# Designing a minibinder against a PilZ domain-containing protein from Planctomycetota bacterium

Target: MGADKRRYRRLDTDLEARVKSLAEPGSEPMDVRITNLGPEGAFLRAEELLPVQTQIALDFRIDSYPKEINVIAKVLWLKKTENQRGMGCQFVHIPLFEKNIIIDYILRRYAEHQARMGS

Starting binder: MSPDEFFRMLGGPPKNPEEALREAEKILRESRRLLRLAREGKATEEEAERLFDRIKELYVKYGMPEDSPAFKKLVAAFSAVRRAYREIKRREAQ

A model of the two together, with the target as the first chain:
Amino acid sequence: MGADKRRYRRLDTDLEARVKSLAEPGSEPMDVRITNLGPEGAFLRAEELLPVQTQIALDFRIDSYPKEINVIAKVLWLKKTENQRGMGCQFVHIPLFEKNIIIDYILRRYAEHQARMGS
Amino acid sequence: MSPDEFFRMLGGPPKNPEEALREAEKILRESRRLLRLAREGKATEEEAERLFDRIKELYVKYGMPEDSPAFKKLVAAFSAVRRAYREIKRREAQ
Repeated sequence: MGADKRRYRRLDTDLEARVKSLAEPGSEPMDVRITNLGPEGAFLRAEELLPVQTQIALDFRIDSYPKEINVIAKVLWLKKTENQRGMGCQFVHIPLFEKNIIIDYILRRYAEHQARMGS
Repeated sequence: MSPDEFFRMLGGPPKNPEEALREAEKILRESRRLLRLAREGKATEEEAERLFDRIKELYVKYGMPEDSPAFKKLVAAFSAVRRAYREIKRREAQ
């Protein structure tokens, strides 16, 4: 059996985002995708990976919220697998209001997912 | 390491999962009660907002894995409060 109870999945996301290294002032933002999102961080799918410990400005939108979310995050982990290149990032500072928007988004996604499975 | 393992690391070890389940069951009962009251015209927007805030607090406090019984009950509670909130707003528009 390929499926394992220990490998429970997070709901995938697919949010467009922009990343700028705070170590390189004046550099252009790069486009990435948020494929996993939690209240404390995000996993960013990207071809170009920034070094671990790099602080970044991460900007993205949640489809039901009209304003851009702007957070400072730190790269903690690099996934270099050919099909899944990306950066695991921890939010360094996120205002409570924006954190609550993220949490509402996560809970809404799961509530909608549960309704589809259970109905 | 996987993204799931990364997010578990960020949240830290699960915090008191038996208590988390009890709290999730309690908030689910409270959320369903609010929904019943909202359908009877006896619930307020403030009550719904407090439950939304409480649910988010529990999510963060216990670091609930998405595959846990506690998380599933928390999501059910969130859904019930959303339905209650919509009913309250519908009645206010009447």

All structures and binding effects here are computed, not measured, and may be mistaken.

## The first and fourth helices

With the starting binder as the template, is any binding penalty predicted from M to L at position 1 and V to S at position 75?

Result: Yes, a large one. In the template, M1 rests on target W77 and V75 on target Y110, A111 and Q114. The variant has no reliable pose, so the cause is unclear.

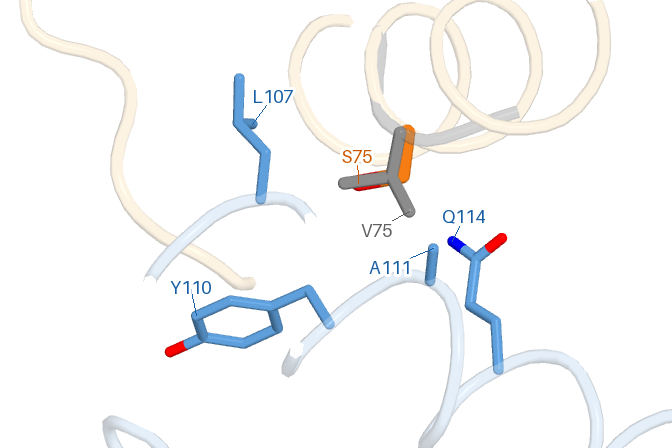
V to S at position 75, overlaid on the earlier pose, with the old side chain gray, the new one orange and target L107, Y110, A111 and Q114 blue. These views use one predicted model apiece and draw its polar contacts as dashes; the text counts only contacts that most of the models share.

With F to L at position 6 and F to N at position 78, would you expect a stronger or weaker binder?

Result: Much weaker, as modelled. The pose shifts. Binder F6 covers target L76, W77, G88 and C89, but leucine reaches only W77. Binder F78 lies against target D104, L107 and R108, but asparagine keeps only L107. Both smaller side chains probably bury less surface.

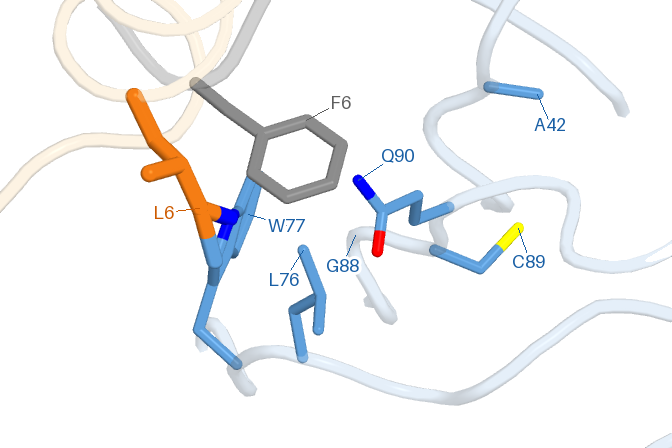
F to L at position 6, near target L76, W77, G88 and C89.

## The third helix and the aromatic contacts

Do K to N at position 56 and F to M at position 71 reduce the binder's predicted hold?

Result: No, the computed hold is about the same. Binder N56 trades lysine's salt bridge with target D104 for a hydrogen bond, while M71 takes over phenylalanine's contact with target Y110. These similar interactions may suffice.

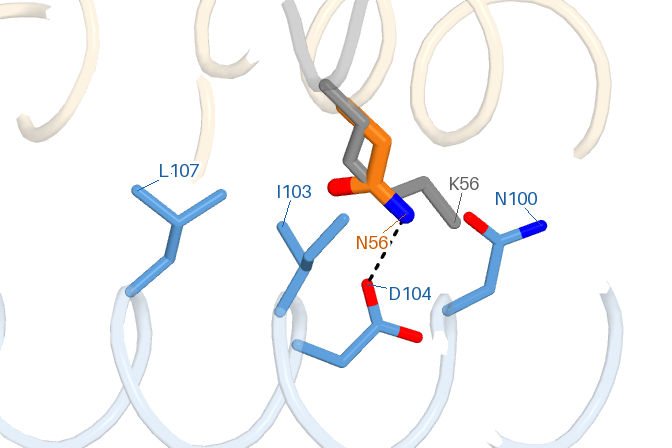
K to N at position 56, near target I103 and D104.

Would you keep or drop the variant with F to D at position 7 and F to I at position 71?

Result: Drop it; predicted binding suffers greatly. Binder F7 spreads across target R10, N36, L37, G38, G41 and A42, whereas aspartate meets only target Y8 in a shifted pose. Binder I71 still touches target Y110, making the lost F7 ring the likelier cause.

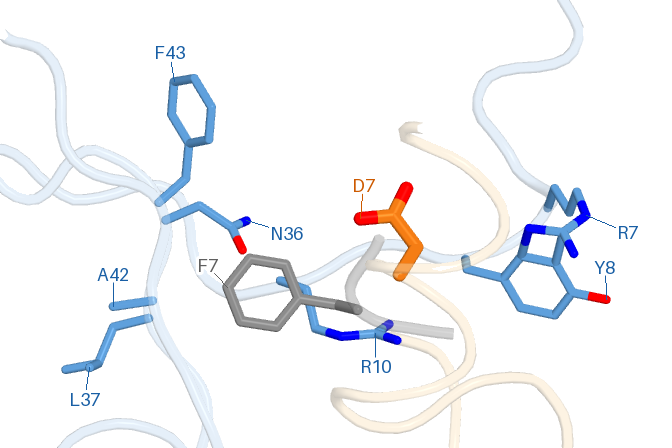
F to D at position 7, near target Y8, R10, N36 and L37.

Consider D to L at position 4 and K to Y at position 56. Do they raise, lower or preserve predicted binding?

Result: They lower it sharply, with no dependable pose modelled. Leucine cannot make binder D4's side-chain hydrogen bond to the backbone of target R10, nor tyrosine K56's salt bridge with target D104. Neither replacement can be singled out.

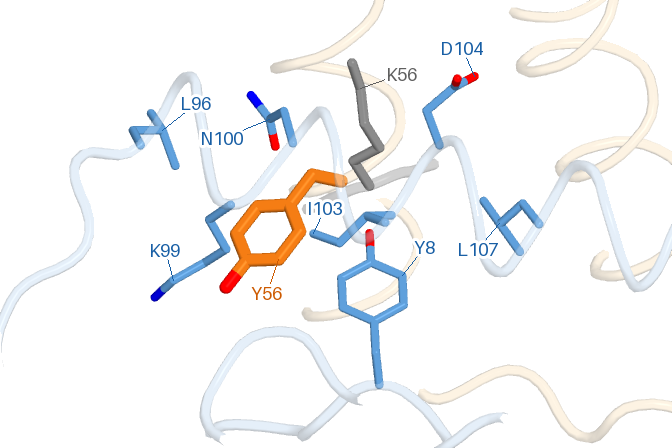
K to Y at position 56, near target N100, I103 and D104.

## The first helix and the interface edges

Does the variant with F to P at position 6 and K to S at position 72 weaken or strengthen the modelled association?

Result: It weakens it in the prediction. The pose shifts, and of binder F6's target partners, proline keeps only W77. Position 72 merely grazes target Q114 either way, so the missing ring, or proline's strain on the helix, seems more to blame.

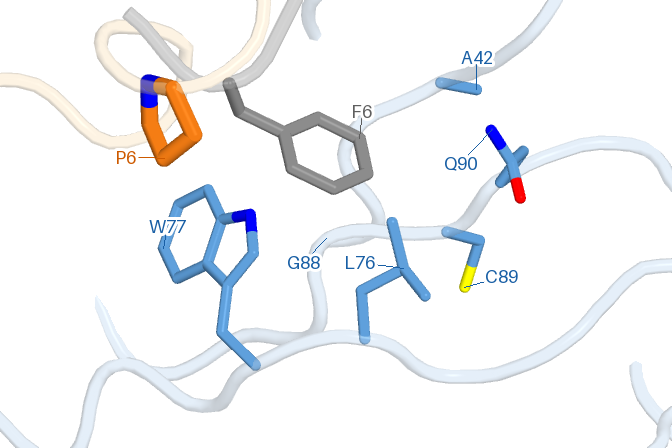
F to P at position 6, near target L76, W77 and C89.

Is any binding penalty expected from D to Y at position 4 and R to W at position 82?

Result: None is predicted, and no bonus either. Binder Y4 lies against target R10 instead of hydrogen bonding to its backbone, and W82 only brushes arginine's former partner, target R108. Neither original interaction appears essential.

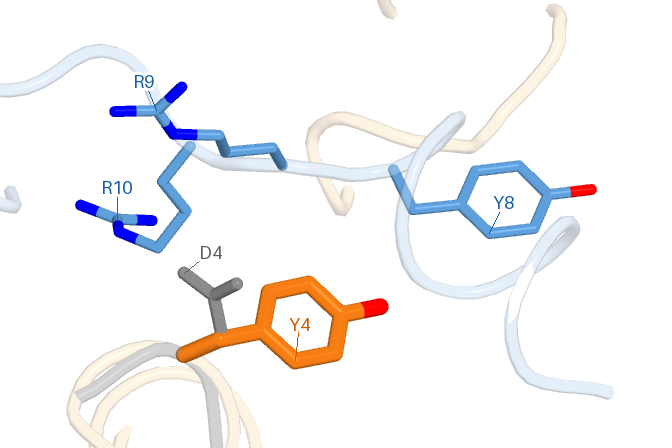
D to Y at position 4, near target R10.

With E to D at position 66 and A to S at position 70, would you expect a stronger or weaker binder?

Result: Neither; predicted binding is comparable. The shorter binder D66 loses the salt bridge with target R10 but hydrogen bonds to target Y110, perhaps compensating. Position 70 makes no lasting contact in either form.

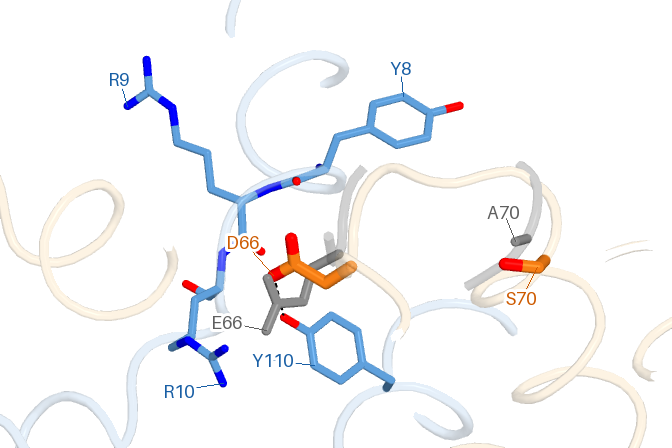
E to D at position 66 and A to S at position 70, with target R10 and Y110.

## The fourth helix and its preceding loop

Do A to S at position 76 and R to L at position 82 loosen the predicted hold?

Result: No, the modelled hold is essentially unaffected. Binder S76 hydrogen bonds to target Q114, which alanine only grazes, while L82 gives up arginine's contact with target R108. Both positions seem peripheral.

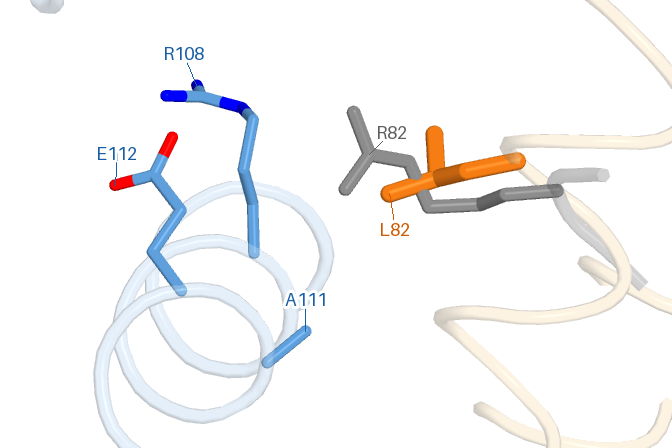
R to L at position 82, near target R108.

Would you keep or drop the variant with D to E at position 67 and F to H at position 78?

Result: Either way; predicted binding hardly shifts, so the template stays. Binder E67 retains the contact with target Y8. Binder H78 loses target R108 but keeps a ring against L107 and hydrogen bonds to D104, which may offset the loss.

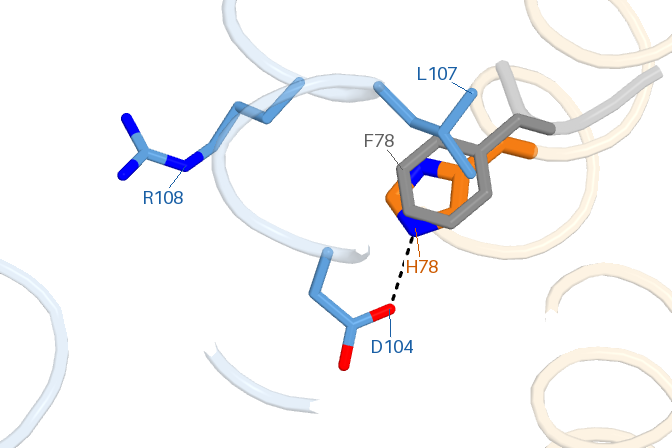
F to H at position 78, near target D104, L107 and R108.

## Charged sites on the helices

Consider P to E at position 3 and K to R at position 72. Do they raise, lower or preserve predicted binding?

Result: They raise it, and this variant becomes the template. Binder E3 keeps proline's contact with target W77 and adds a salt bridge to target K79. The pose shifts, bringing binder F6 onto target A42 and F43. Binder R72 loses lysine's faint touch on target Q114, so the new charge pair is the more plausible contributor.

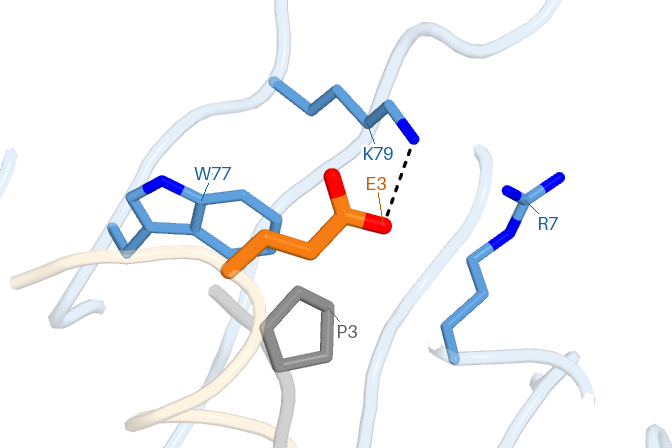
P to E at position 3, with the old binder overlaid on the new pose, near target W77 and K79.

Does the variant with K to R at position 56 and D to E at position 67 weaken or strengthen the modelled association?

Result: It weakens it in the prediction. Beyond lysine's contact with target I103, binder R56 reaches N100 and forms a salt bridge with D104. Binder E67 skims target Y8, which aspartate now misses. Binder R82 loses a salt bridge with target E112, but the contacts offer no clear explanation.

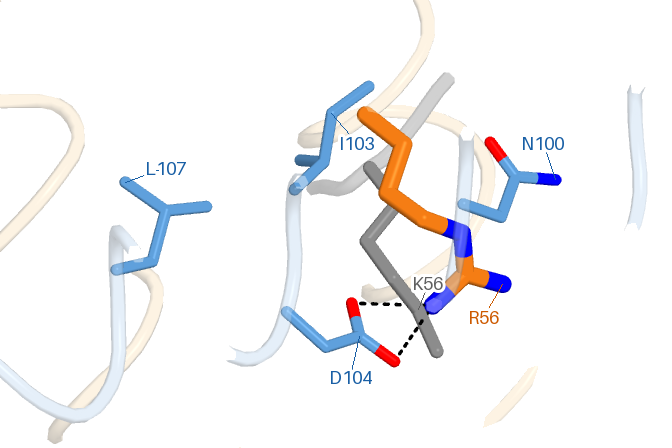
K to R at position 56, near target N100, I103 and D104.

Is any binding penalty predicted from E to F at position 3, D to E at position 67, V to L at position 75 and F to H at position 78?

Result: Yes, a large one. Binder F3 spreads over target N36, F43, W77, K79 and Q84 but forfeits the K79 salt bridge. Binder L75 and H78 keep their predecessors' partners, and E67 skims target Y8. The lost charge pair may matter, though it is not tested alone.

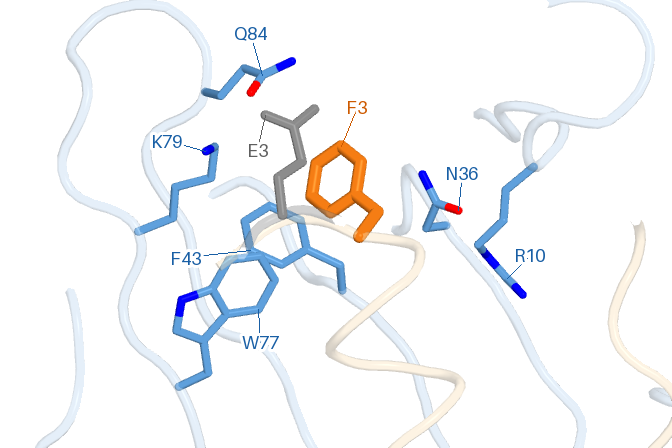
E to F at position 3, with the old binder overlaid on the new pose, near target F43, W77 and K79.

## The loops and neighboring helices

With R to T at position 8 and E to F at position 66, would you expect a stronger or weaker binder?

Result: Neither; the prediction is much as before. Binder F66 exchanges the salt bridge with target R10 for contact with I106, while staying on Y110. Nonpolar packing apparently serves about as well here. Neither residue at position 8 steadily engages the target.

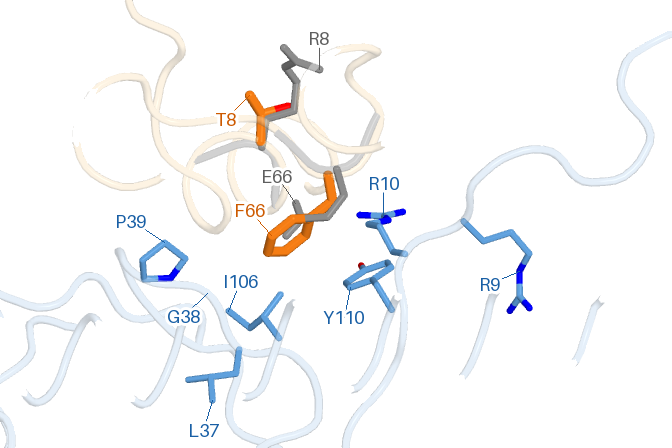
E to F at position 66 and R to T at position 8, with target R10, I106 and Y110.

Do G to I at position 12, Y to H at position 59, S to R at position 79 and R to Q at position 82 reduce the predicted hold?

Result: Yes, the computed hold is greatly reduced, and the binder docks differently. Binder Y59 sits on target P39, I103 and L107, whereas H59 meets F97. Binder Q82 lands on target S64, R79 grazes target N100, and I12 has no steady partner. This rearrangement obscures the individual effects.

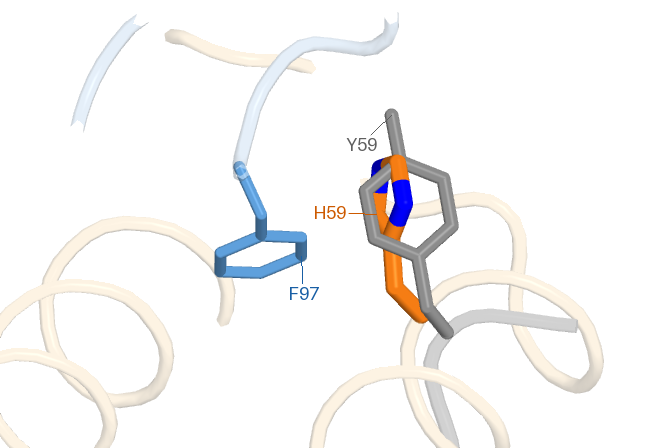
Y to H at position 59, with the old binder overlaid on the new pose, near target F97.

Would you keep or drop the variant with F to E at position 6, M to L at position 9, E to F at position 66 and F to Q at position 71?

Result: Drop it; predicted binding suffers badly. In a shifted pose, binder E6 leaves phenylalanine's patch and pairs with target K79, which binder E3 loses. Binder L9 moves onto target A42, W77, G88 and C89, apparently without making up for the ring. Binder F66 stays on target Y110, but Q71 scarcely reaches it.

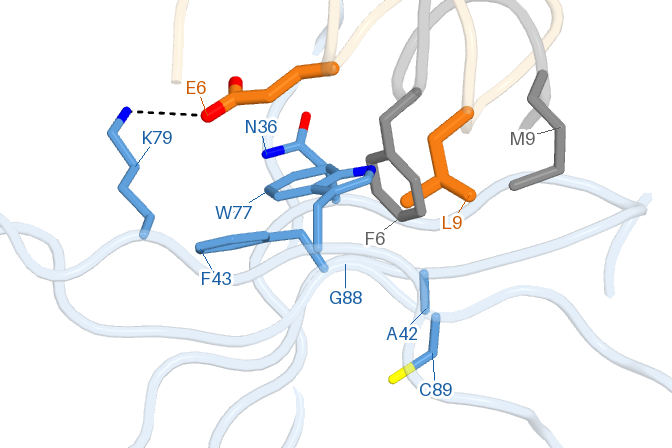
M to L at position 9 and F to E at position 6, near target W77, K79 and C89.

## The faces around target W77 and D104

Consider E to G at position 3 and F to L at position 78. Do they raise, lower or preserve predicted binding?

Result: They lower it in the model, and the pose shifts. Binder G3 loses the salt bridge with target K79 and hardly reaches W77. Binder L78 keeps target L107 but swaps R108 for A111. Either loss could contribute.

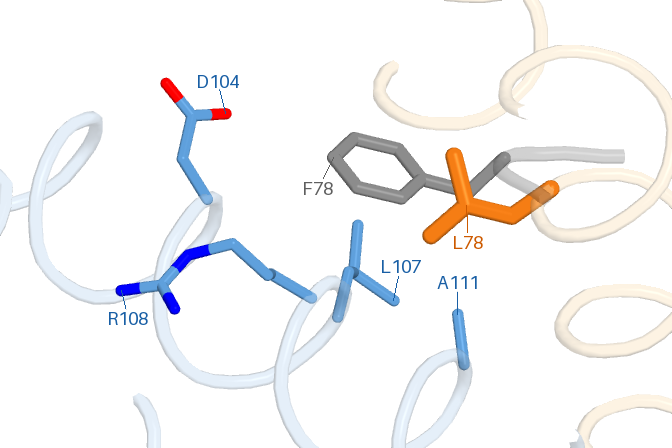
F to L at position 78, near target L107, R108 and A111.

Does the variant with I to V at position 27, M to I at position 64, F to Y at position 78 and S to A at position 79 weaken or strengthen the modelled association?

Result: It strengthens it in the prediction and becomes the template. Binder Y78 keeps the ring against target L107 and R108 while its hydroxyl hydrogen bonds to D104. The pose shifts, and binder E3 gains a hydrogen bond to target N36. Positions 27 and 64 make no steady target contact, and position 79 still grazes target A111. Tyrosine plausibly helps, but is not isolated.

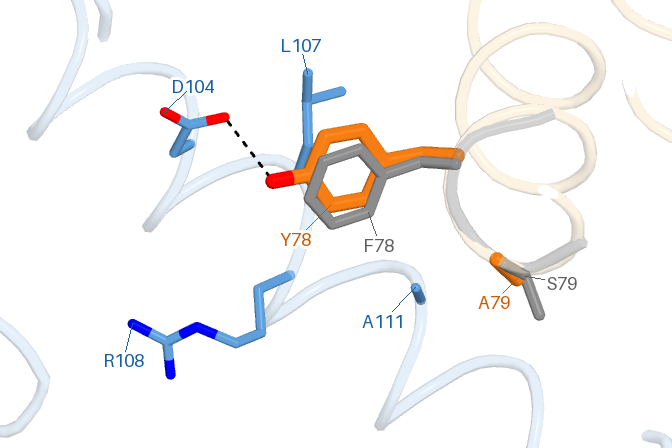
F to Y at position 78 and S to A at position 79, near target D104, L107, R108 and A111.

Is any binding penalty predicted from G to K at position 11 and K to R at position 56?

Result: None; a bonus is predicted, and both replacements carry forward. Binder K11 forms a salt bridge with target E40, where glycine has no steady contact. Binder R56 keeps lysine's bridge to target D104 and adds contact with N100. Since R56 also appears in a poorer variant, K11 is the likelier source of the gain.

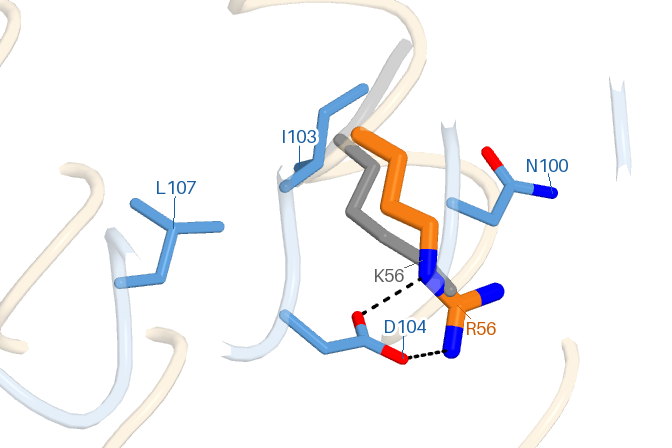
K to R at position 56, near target N100, I103 and D104.

## What this target wants

This last template is the best design, predicted to bind far better than the start, with a confidently modelled interface.

Final binder: MSEDEFFRMLKGPPKNPEEALREAEKVLRESRRLLRLAREGKATEEEAERLFDRIRELYVKYGIPEDSPAFRKLVAAYAAVRRAYREIKRREAQ

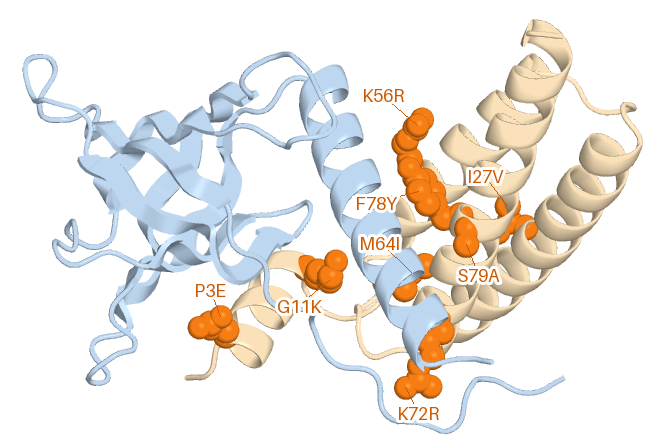
The final complex, with the target pale blue, the binder pale orange and side chains that differ from the start as orange spheres.

The predictions favor aromatic rings at binder positions 6 and 7, covering the target's surface around W77 and N36 to A42. They favor flanking these with complementary charges: glutamate at binder position 3 for target K79, and lysine at position 11 for target E40.

Along the target's helix, they favor binder Y59 against I103 and L107, a nonpolar residue at position 71 against Y110, and valine at position 75 beside A111. Target D104 suits arginine or lysine at binder position 56, with asparagine tolerated, and a hydrogen-bonding ring such as tyrosine at position 78. Binder positions 66 and 82 appear more forgiving.

The predictions argue against smaller or charged replacements for binder F6 and F7, losing the acid at position 3, and removing the ring at position 78. Every variant combines replacements, so these preferences remain inferences.